Substitutions in a minibinder against an iron(III) transport protein

The target is the iron(III) transport system substrate-binding protein from Betaproteobacteria.

Target sequence: MIHMSIKSLVSSIAVSAACFLPAHAASFAELASKDTPQRHNQLVEQARKEGSLTLYTSIPSKDMAVLAADFEKRYGVRVNVWRASTLKVVQRLVAEHKANQWNFDVVDISSPELEALYREDLLQEVDSKLHAALLEDAMPSHRGWAPQFITLFVQAYNTNAIKKEDLPKTYADLRDPKWKGLLGVEASDGDWYCGQIEHLGQEQGKQLFDDIVKTNKWSVRSGHSLLANMVVSGEVPIGLTTYSYMIDQAKRQGAPVDWFAIDPIIARTNGIAVSRQPANPHAALLFYEYMISDAQPLILKMDYYSPVKKLASSPKGASIRFVDPLTDRAEIERCNQAFMELNRLSN

Starting binder sequence: MYSGLRFDSLEELLDFAFDELEKVSGNAELVRRFFRRLLRNSRISLDSRRQRQTVTFLNEGGVRIRFDDIDDFMEFLYEEFLNFRP

Structure prediction before any mutation:
């Protein structure tokens, strides 16, 4: 059934672009692999003719709309956004790939999942002189994706419900029964959990978190924005796995919320990647370069952290422990499973 | 979270979303003001004719964002509400 759809799609593209689709794929790999002095001007001219691109992303819609609008203002290229969680983006891309469908031009999601997509041959390796400005440890040597922004797992609190001087200083402090019923986490933060127990010691860290959950329980919420809203309303006075950018944005709007960090901060990168077979190849590459360069001042204004060396900063003097985007899939799944098991103790 | 829920119209979906935001915030007037501003400044459409319910959001600046299920749309609403200032 899907194979008949692929044949029909090729026929449709052949009427308007099928002769160009095979030529675009061959010439696209060459275009992407060589950052000549002329390439940027070629990308601008040809992307304008293409007129649009399709982006699959987990970037919050409010923030993505700012970036998309700025890109269109600069280049006259419309960004058609499909927004979903990282896991749903991966599921869709894998399913489309198995059906030989290439419906995306660019993708921007968490970098470990981008690495998995790269290993499935969905992503085009890109040569760009802009890569030299990025944090060296964040840029994969294979160039199948680039780091685009950094998110921090932080603790958030309702400033009406808890005074700053009363905040816990360590995870060990969370064993105190005074925290019973006051804590919450987001359901999918296994990488945060594994990062914390790696720092604390595998056995000691696991025992500590087991003790916290057995003693005090914690609510488990599906979605970081939902968890953040519950901190703002006071239903969950302390969120343990919130994103700093969400809290900073809400605070700026007058919400009674702030964040703090129990050392270390676990950080996650989002990356930008280009399809191996984009429908809009010049727009795709242009957007890729925009996201790691001219987009970065906007990223900072929206309270994200930047992987650009000259823009990098240390949040509130805290030490940062990065999730390794090259972690193999088995370890990622083990961390997710371990966190699910911990969360089950809350019931 | 909201998988398995189906809506025949945008109005039905937004009534549901109103109730969910009221539960989270405890403040129906704030949620009412939120939706009034959201709907004044943007266009939202629901296509529920297929197995996958698709929501399309078009902001005031012309940026179009698509969600392919109700969970992703509700996540969007929580993101917008988090930053809503009456």
């Amino acid at each position: 059934m899907i194979h008949m759809s692929i044949k029909s799609l090729v026929s449709s593209i052949a009427v308007s672009a099928a002769c160009f689709l095979p030529a675009h794929a061959a010439s696209f790999a060459e275009l992407a692999s060589k950052d000549t002095p002329q390439r940027h001007n070629q990308l601008v001219e040809q992307a304008r003719k293409e007129g649009s691109l399709t982006l699959y992303t987990s970037i919050p819609s409010k923030d993505m709309a700012v970036l998309a609008a700025d890109f269109e203002k600069r280049y006259g290229v419309r960004v058609n956004v499909w927004r979903a969680s990282t896991l749903k983006v991966v599921q869709r891309l894998v399913a489309e790939h198995k059906a030989n469908q290439w419906n995306f031009d660019v993708v921007d999601i968490s970098s470990p999942e981008l690495e998995a997509l790269y290993r499935e041959d969905l992503l085009q390796e890109v040569d760009s002189k802009l890569h030299a400005a990025l944090l060296e440890d964040a840029m994969p040597s294979h160039r199948g994706w680039a780091p685009q922004f950094i998110t921090l797992f932080v603790q958030a609190y309702n400033t009406n419900a808890i005074k700053k001087e009363d905040l816990p200083k360590t995870y060990a402090d969370l064993r105190d029964p005074k925290w019973k019923g006051l804590l919450g986490v987001e359901a999918s933060d296994g990488d945060w959990y594994c990062g914390q127990i790696e720092h604390l010691g595998q056995e000691q860290g696991k025992q500590l978190f087991d003790d916290i959950v057995k003693t005090n329980k914690w609510s488990v919420r599906s979605g970081h924005s939902l968890l953040a809203n519950m901190v703002v309303s006071g239903e969950v006075p302390i969120g343990l796995t919130t994103y700093s950018y969400m809290i900073d944005q809400a605070k700026r709007q007058g919400a009674p919320v702030d964040w703090f960090a129990i050392d270390p901060i676990i950080a996650r990168t989002n990356g930008i990647a280009v399809s191996r077979q984009p429908a809009n190849p010049h727009a795709a590459l242009l957007f890729y370069e925009y996201m790691i360069s001219d987009a970065q001042p906007l990223i900072l204004k929206m309270d994200y952290y930047s992987p650009v060396k000259k823009l990098a900063s240390s949040p509130k003097g805290a030490s940062i422990r990065f999730v390794d985007p090259l972690t193999d899939r088995a370890e990622i799944e083990r961390c997710n499973q371990a966190f699910m098991e911990l969360n089950r103790l809350s019931n | 979270m909201y998988s398995g829920l189906r809506f025949d119209s945008l109005e039905e979906l937004l009534d549901f979303a109103f109730d969910e935001l009221e539960k989270v915030s405890g403040n129906a007037e704030l949620v009412r003001r939120f939706f009034r501003r959201l709907l004044r400044n943007s266009r939202i459409s629901l296509d529920s004719r297929r197995q996958r319910q698709t929501v399309t959001f078009l902001n005031e600046g012309g940026v179009r964002i698509r969600f392919d299920d109700i969970d992703d749309f509700m996540e969007f609403l929580y993101e917008e509400f988090l930053n809503f200032r009456p």

All structures and binding changes here are computed predictions, and none is confirmed by measurement.

1. Binder E75, in the third helix, hydrogen-bonds to target S225 through both its side chain and its backbone. Does E75H make this a better binder? Prediction: No, a far worse one. H75 holds no steady contact with the target, and binder R64 ends up near the like charge of target R78. The shorter, largely uncharged histidine probably cannot replace the carboxylate as a partner for the serine. The starting design remains the running best.

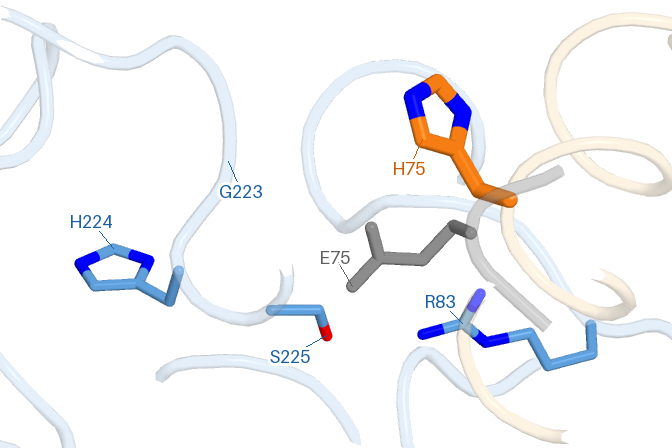
E75H near target R83, G223, H224 and S225, with the old side chain in gray, the new one in orange and target residues in blue. Dashes in these pictures mark polar contacts in a single prediction; some don't hold up in repeat predictions, and the text doesn't count them.

2. Binder L82, further along that helix, nestles against target A228, N229, M246 and A250. Is L82F a gain or a loss for binding, in your view? Prediction: Seemingly a large loss. F82 keeps those neighbors and adds target V232, while binder E75 loses its backbone hydrogen bond to target S225. The rigid ring may be too bulky for this mostly nonpolar pocket and nudge the helix out of place. Leucine stays.

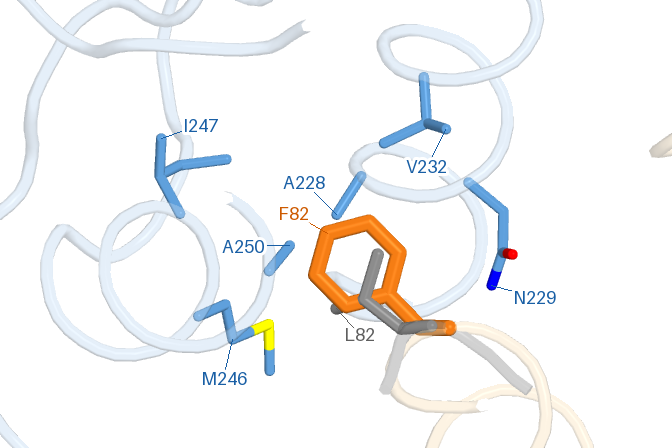
L82F among target A228, N229, V232, M246, I247 and A250.

3. Binder E79, also in the third helix, rests on target P60, hydrogen-bonds to the backbone of target S61 and forms a salt bridge with target R83. True or false: E79I weakens binding. Prediction: True, it becomes weaker. I79 touches target P60, S225 and M246, but a hydrocarbon side chain can make neither polar bond. Binder D72 and E80 pick up contacts, and E75 loses its backbone bond. The added packing apparently cannot repay the lost polar pairing, so glutamate is retained.

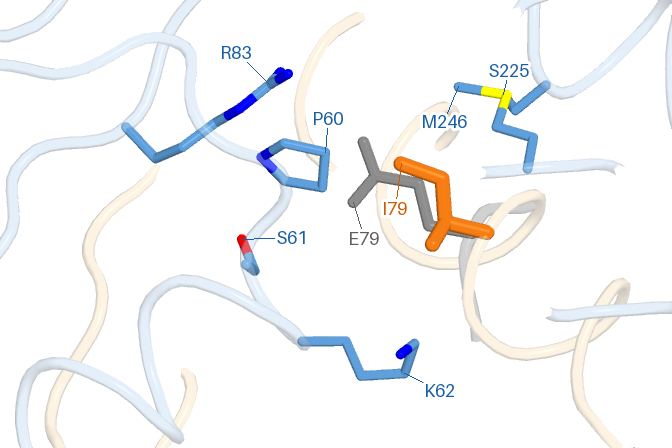
E79I with target P60, S61, K62, R83, S225 and M246.

4. Binder N83, at the end of the third helix, leans on target K62. Could N83V boost affinity for the target? Prediction: Yes, it likely boosts binding. V83 still meets K62 and also reaches target Q249. Both have methylene groups beneath their polar tips, which may suit a small nonpolar neighbor better than an amide. This variant becomes the running best.

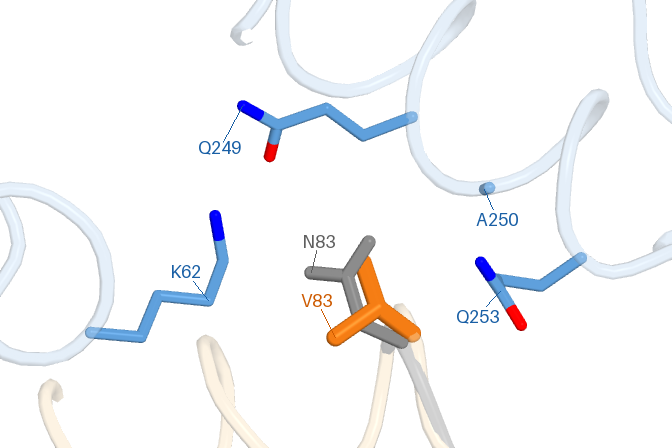
N83V beside target K62, Q249, A250 and Q253.

5. Binder G61, in a loop, has no lasting target contact. Binder F67, in the third strand, lies against target R83, and binder F76, in the third helix, against target S61. Would ordering G61R + F67L + F76L give a better binder than the running best? Prediction: Yes, a better binder. Both leucines keep the old partners, while R61 lies across target A65, V66 and A69, and binder N59 now touches target A65. Arginine's long stem may cover a nonpolar patch that glycine leaves bare, but this variant cannot apportion the credit. All three substitutions join N83V in the running best.

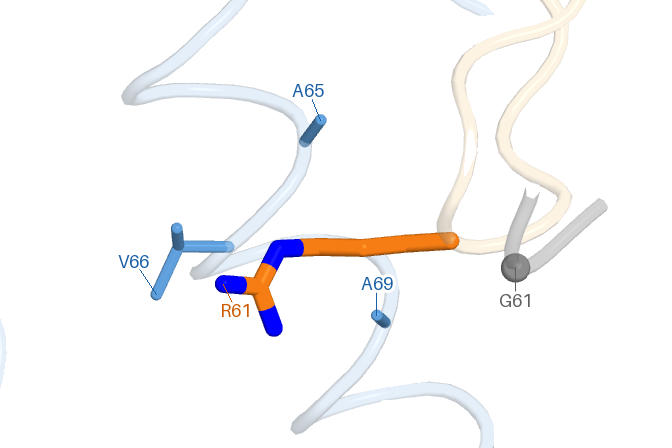
G61R next to target A65, V66 and A69.

6. Binder F81, in the third helix, only grazes target N229. Is F81L a neutral change for binding? Prediction: Yes, neutral. L81 makes the same glancing contact, suggesting that the ring contributes little to the interface. The running best keeps F81.

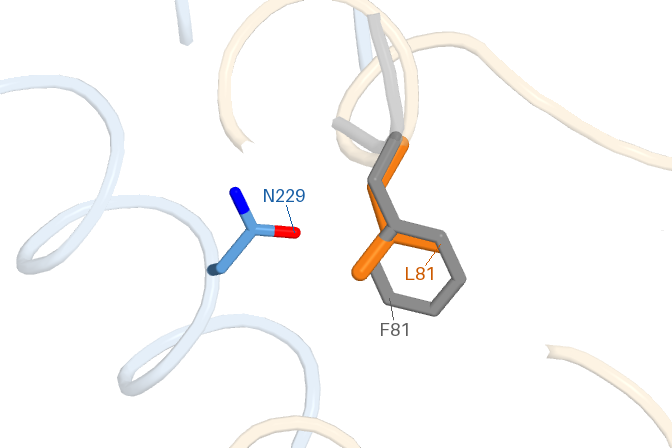
F81L near target N229.

7. In the running best, binder E75 still hydrogen-bonds to target S225. Does E75R improve binding? Prediction: No, it makes it far worse. The variant cannot be placed on the target with confidence, so its contacts are unknown. Arginine reverses the charge and cannot accept a hydrogen bond as glutamate does, and target R83 nearby may repel it. Together with E75H, this points to a need for the carboxylate, which stays.

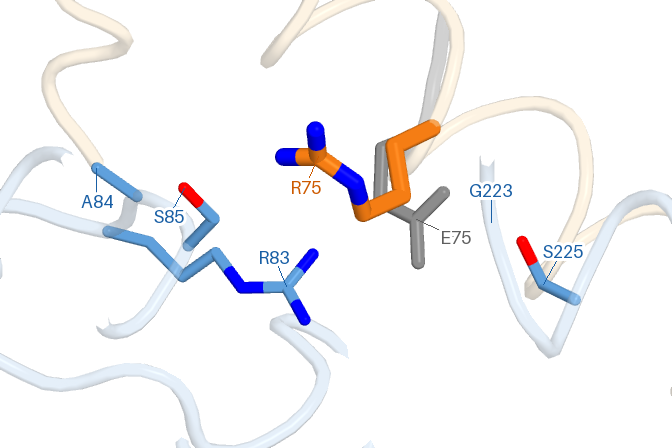
E75R, overlaid on the pose of the running best, with target R83, A84, S85, G223 and S225.

8. Binder L67 sits against target R83. Would you call L67F, which restores the original residue, a gain or a loss? Prediction: Seemingly neither; a wash. F67 meets the same arginine, and binder D72 gains a hydrogen bond to the backbone of target S85. Either nonpolar side chain appears to serve, so the gain in variant 5 probably comes from G61R, F76L or both. L67 is kept.

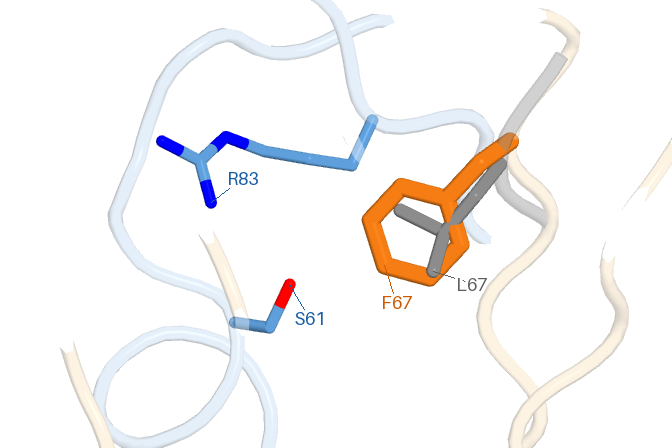
L67F with target S61 and R83.

9. Binder N59, in the second strand, touches target A65; binder V63, in the third, covers target A65, A68 and A69; and binder F81 brushes target N229. True or false: N59A + V63A + F81I makes a weaker binder. Prediction: True, it becomes weaker. A59 loses steady contact, A63 only skims target A65 and A68, and I81 still brushes N229. Binder R61 also comes away from target A65, V66 and A69. Thinner coverage of that target helix is a plausible cause, though no substitution is tested alone. None is adopted.

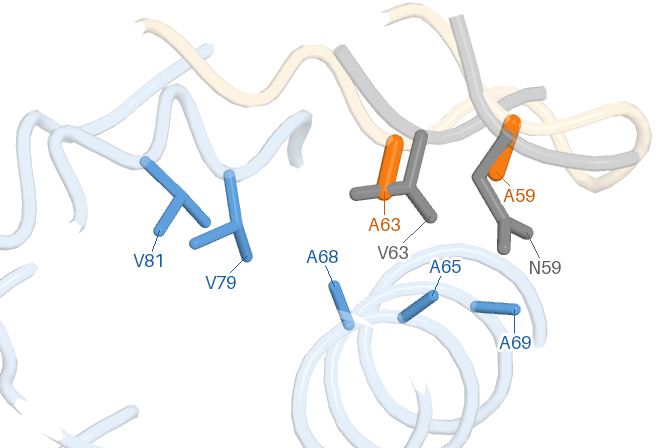
V63A and N59A near target A65, A68, A69, V79 and V81.

10. Binder D8 lies in a loop and makes no steady target contact. Could D8S raise affinity? Prediction: No, binding likely stays level. S8 is just as uninvolved, so removing this charge probably matters little to the target. D8 remains.

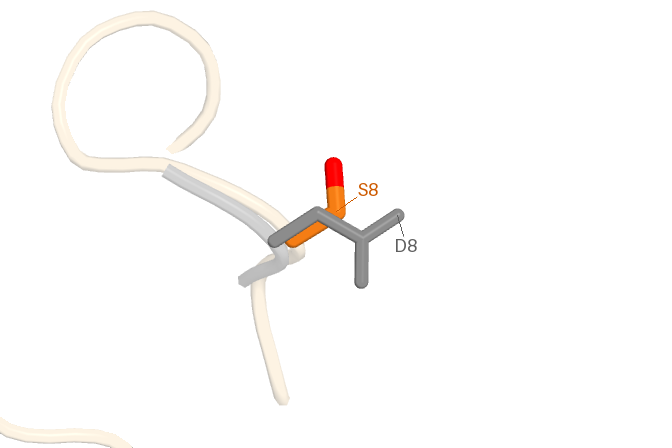
D8S, with no target residue close enough to be drawn.

11. Binder Y78, in the third helix, presses on target S225 and L226, and its backbone hydrogen-bonds to target N229. Would ordering Y78L get you a better binder? Prediction: No, an equivalent one. L78 gives up the S225 contact but keeps L226 and the backbone bond. Nonpolar contact with the target leucine seems sufficient, without a ring or hydroxyl. The running best is unchanged.

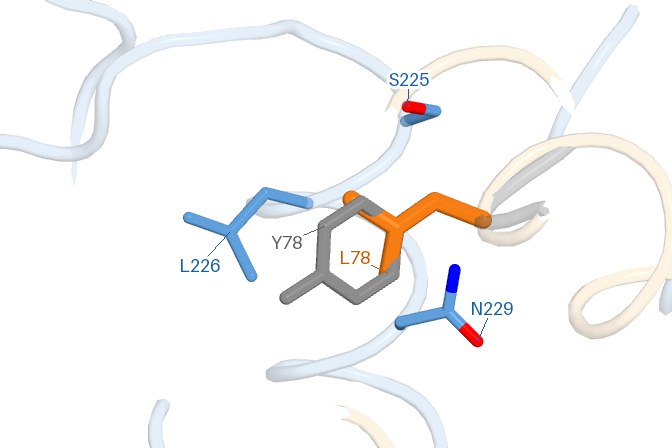
Y78L against target S225, L226 and N229.

12. Binder R85, in the loop after the third helix, makes only faint contact with target Q253 in the running best. Is R85I neutral as far as binding goes? Prediction: Yes, neutral. I85 settles more firmly against Q253, but a contact with a polar residue at the rim may be worth little. The substitution is not carried forward.

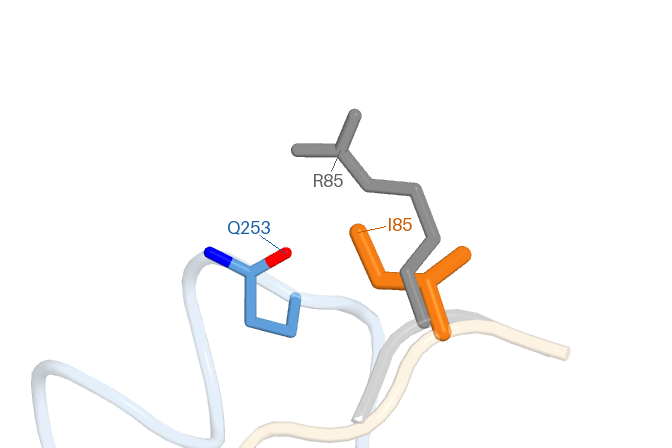
R85I beside target Q253.

13. Binder I65, in the third strand, fits against target S61 and V81. Does I65W make this a better binder? Prediction: No, a worse one. W65 keeps S61 but loses V81. Binder N59 and R61 also lose touch with target A65, and R61 with target V66. The large indole probably does not fit here and pries the neighboring residues away. Isoleucine stays.

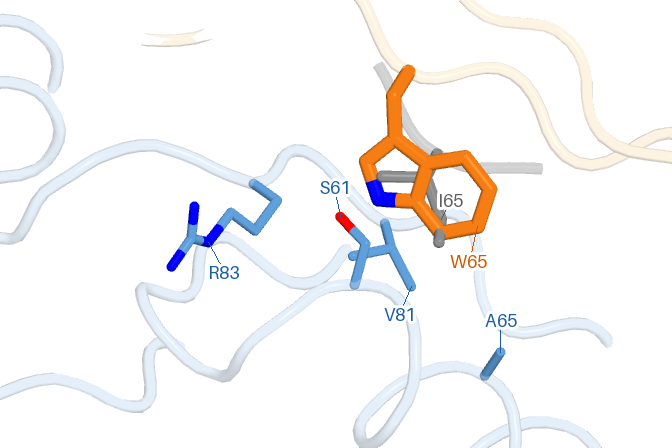
I65W among target S61, A65, V81 and R83.

14. Binder I65 still contacts target S61 and V81. Is I65V a gain or a loss for binding? Prediction: Seemingly neither. V65 preserves both contacts. Like isoleucine, valine is compact, beta-branched and well suited to a strand, which may explain why it is tolerated where tryptophan is not. The running best keeps I65.

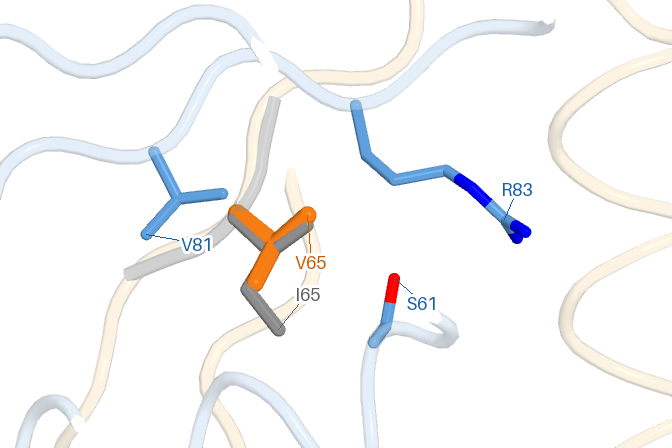
I65V with target S61, V81 and R83.

15. Binder R64, in the third strand, pairs with target V81 by backbone-to-backbone hydrogen bonding. True or false: R64L weakens binding. Prediction: False; binding barely shifts. L64 keeps the same pairing. Because the bond belongs to the main chain, the side chain seems to matter little. R64 is left in place.

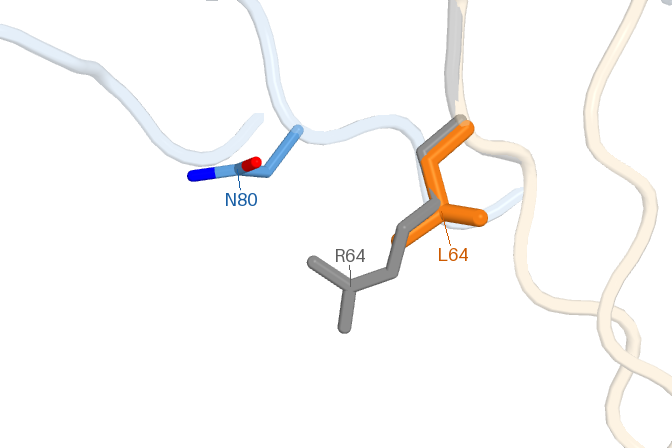
R64L near target N80.

16. Binder V24, in the first helix, tucks against target L226, N229 and M230, and its backbone hydrogen-bonds to target S233. Could V24I strengthen binding? Prediction: No, it likely stays level. I24 reproduces all these contacts, so the patch appears to accept an extra methylene without rewarding it. V24 stays.

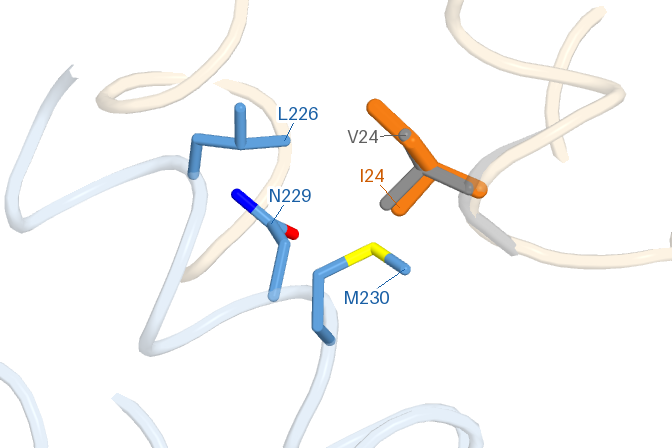
V24I against target L226, N229 and M230.

The best design overall is variant 5, which carries G61R + F67L + F76L + N83V. It is predicted to bind better than the start, and its interface is modelled with confidence.

Final binder sequence: MYSGLRFDSLEELLDFAFDELEKVSGNAELVRRFFRRLLRNSRISLDSRRQRQTVTFLNERGVRIRLDDIDDFMELLYEEFLVFRP

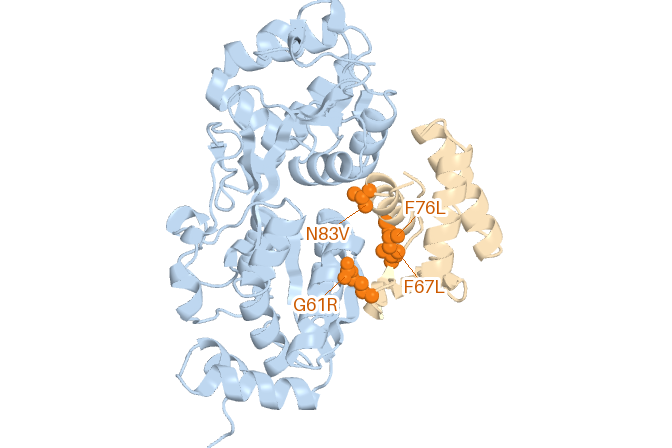
The final complex, with the target in pale blue, the binder in pale orange and the side chains that differ from the start as orange spheres.

The predictions favor a binder whose third helix offers glutamates at positions 75 and 79, the first for target S225 and the second for target R83 and the S61 backbone. On the same helix, they favor leucine at 82 for the pocket around target A228, M246 and A250, and a small nonpolar residue at 83 against target K62 and Q249.

The binder's third strand pairs with the target backbone through positions 64 and 66, and does best in the models with isoleucine or valine at 65. Coverage of target A65 to A69 by binder N59, R61 and V63 also appears useful, though their separate shares are unresolved. Binder D68, D69 and D72 form modelled salt bridges with target R92 and K88, but no variant tests them. Binder positions 24, 67 and 78 accept either of the nonpolar or aromatic residues tried at each, while 8, the side chain at 64, and 85 show little preference.

The predictions argue against replacing either key glutamate, putting bulky rings at binder positions 65 or 82, or trimming 59 and 63 together, a change tested only alongside F81I.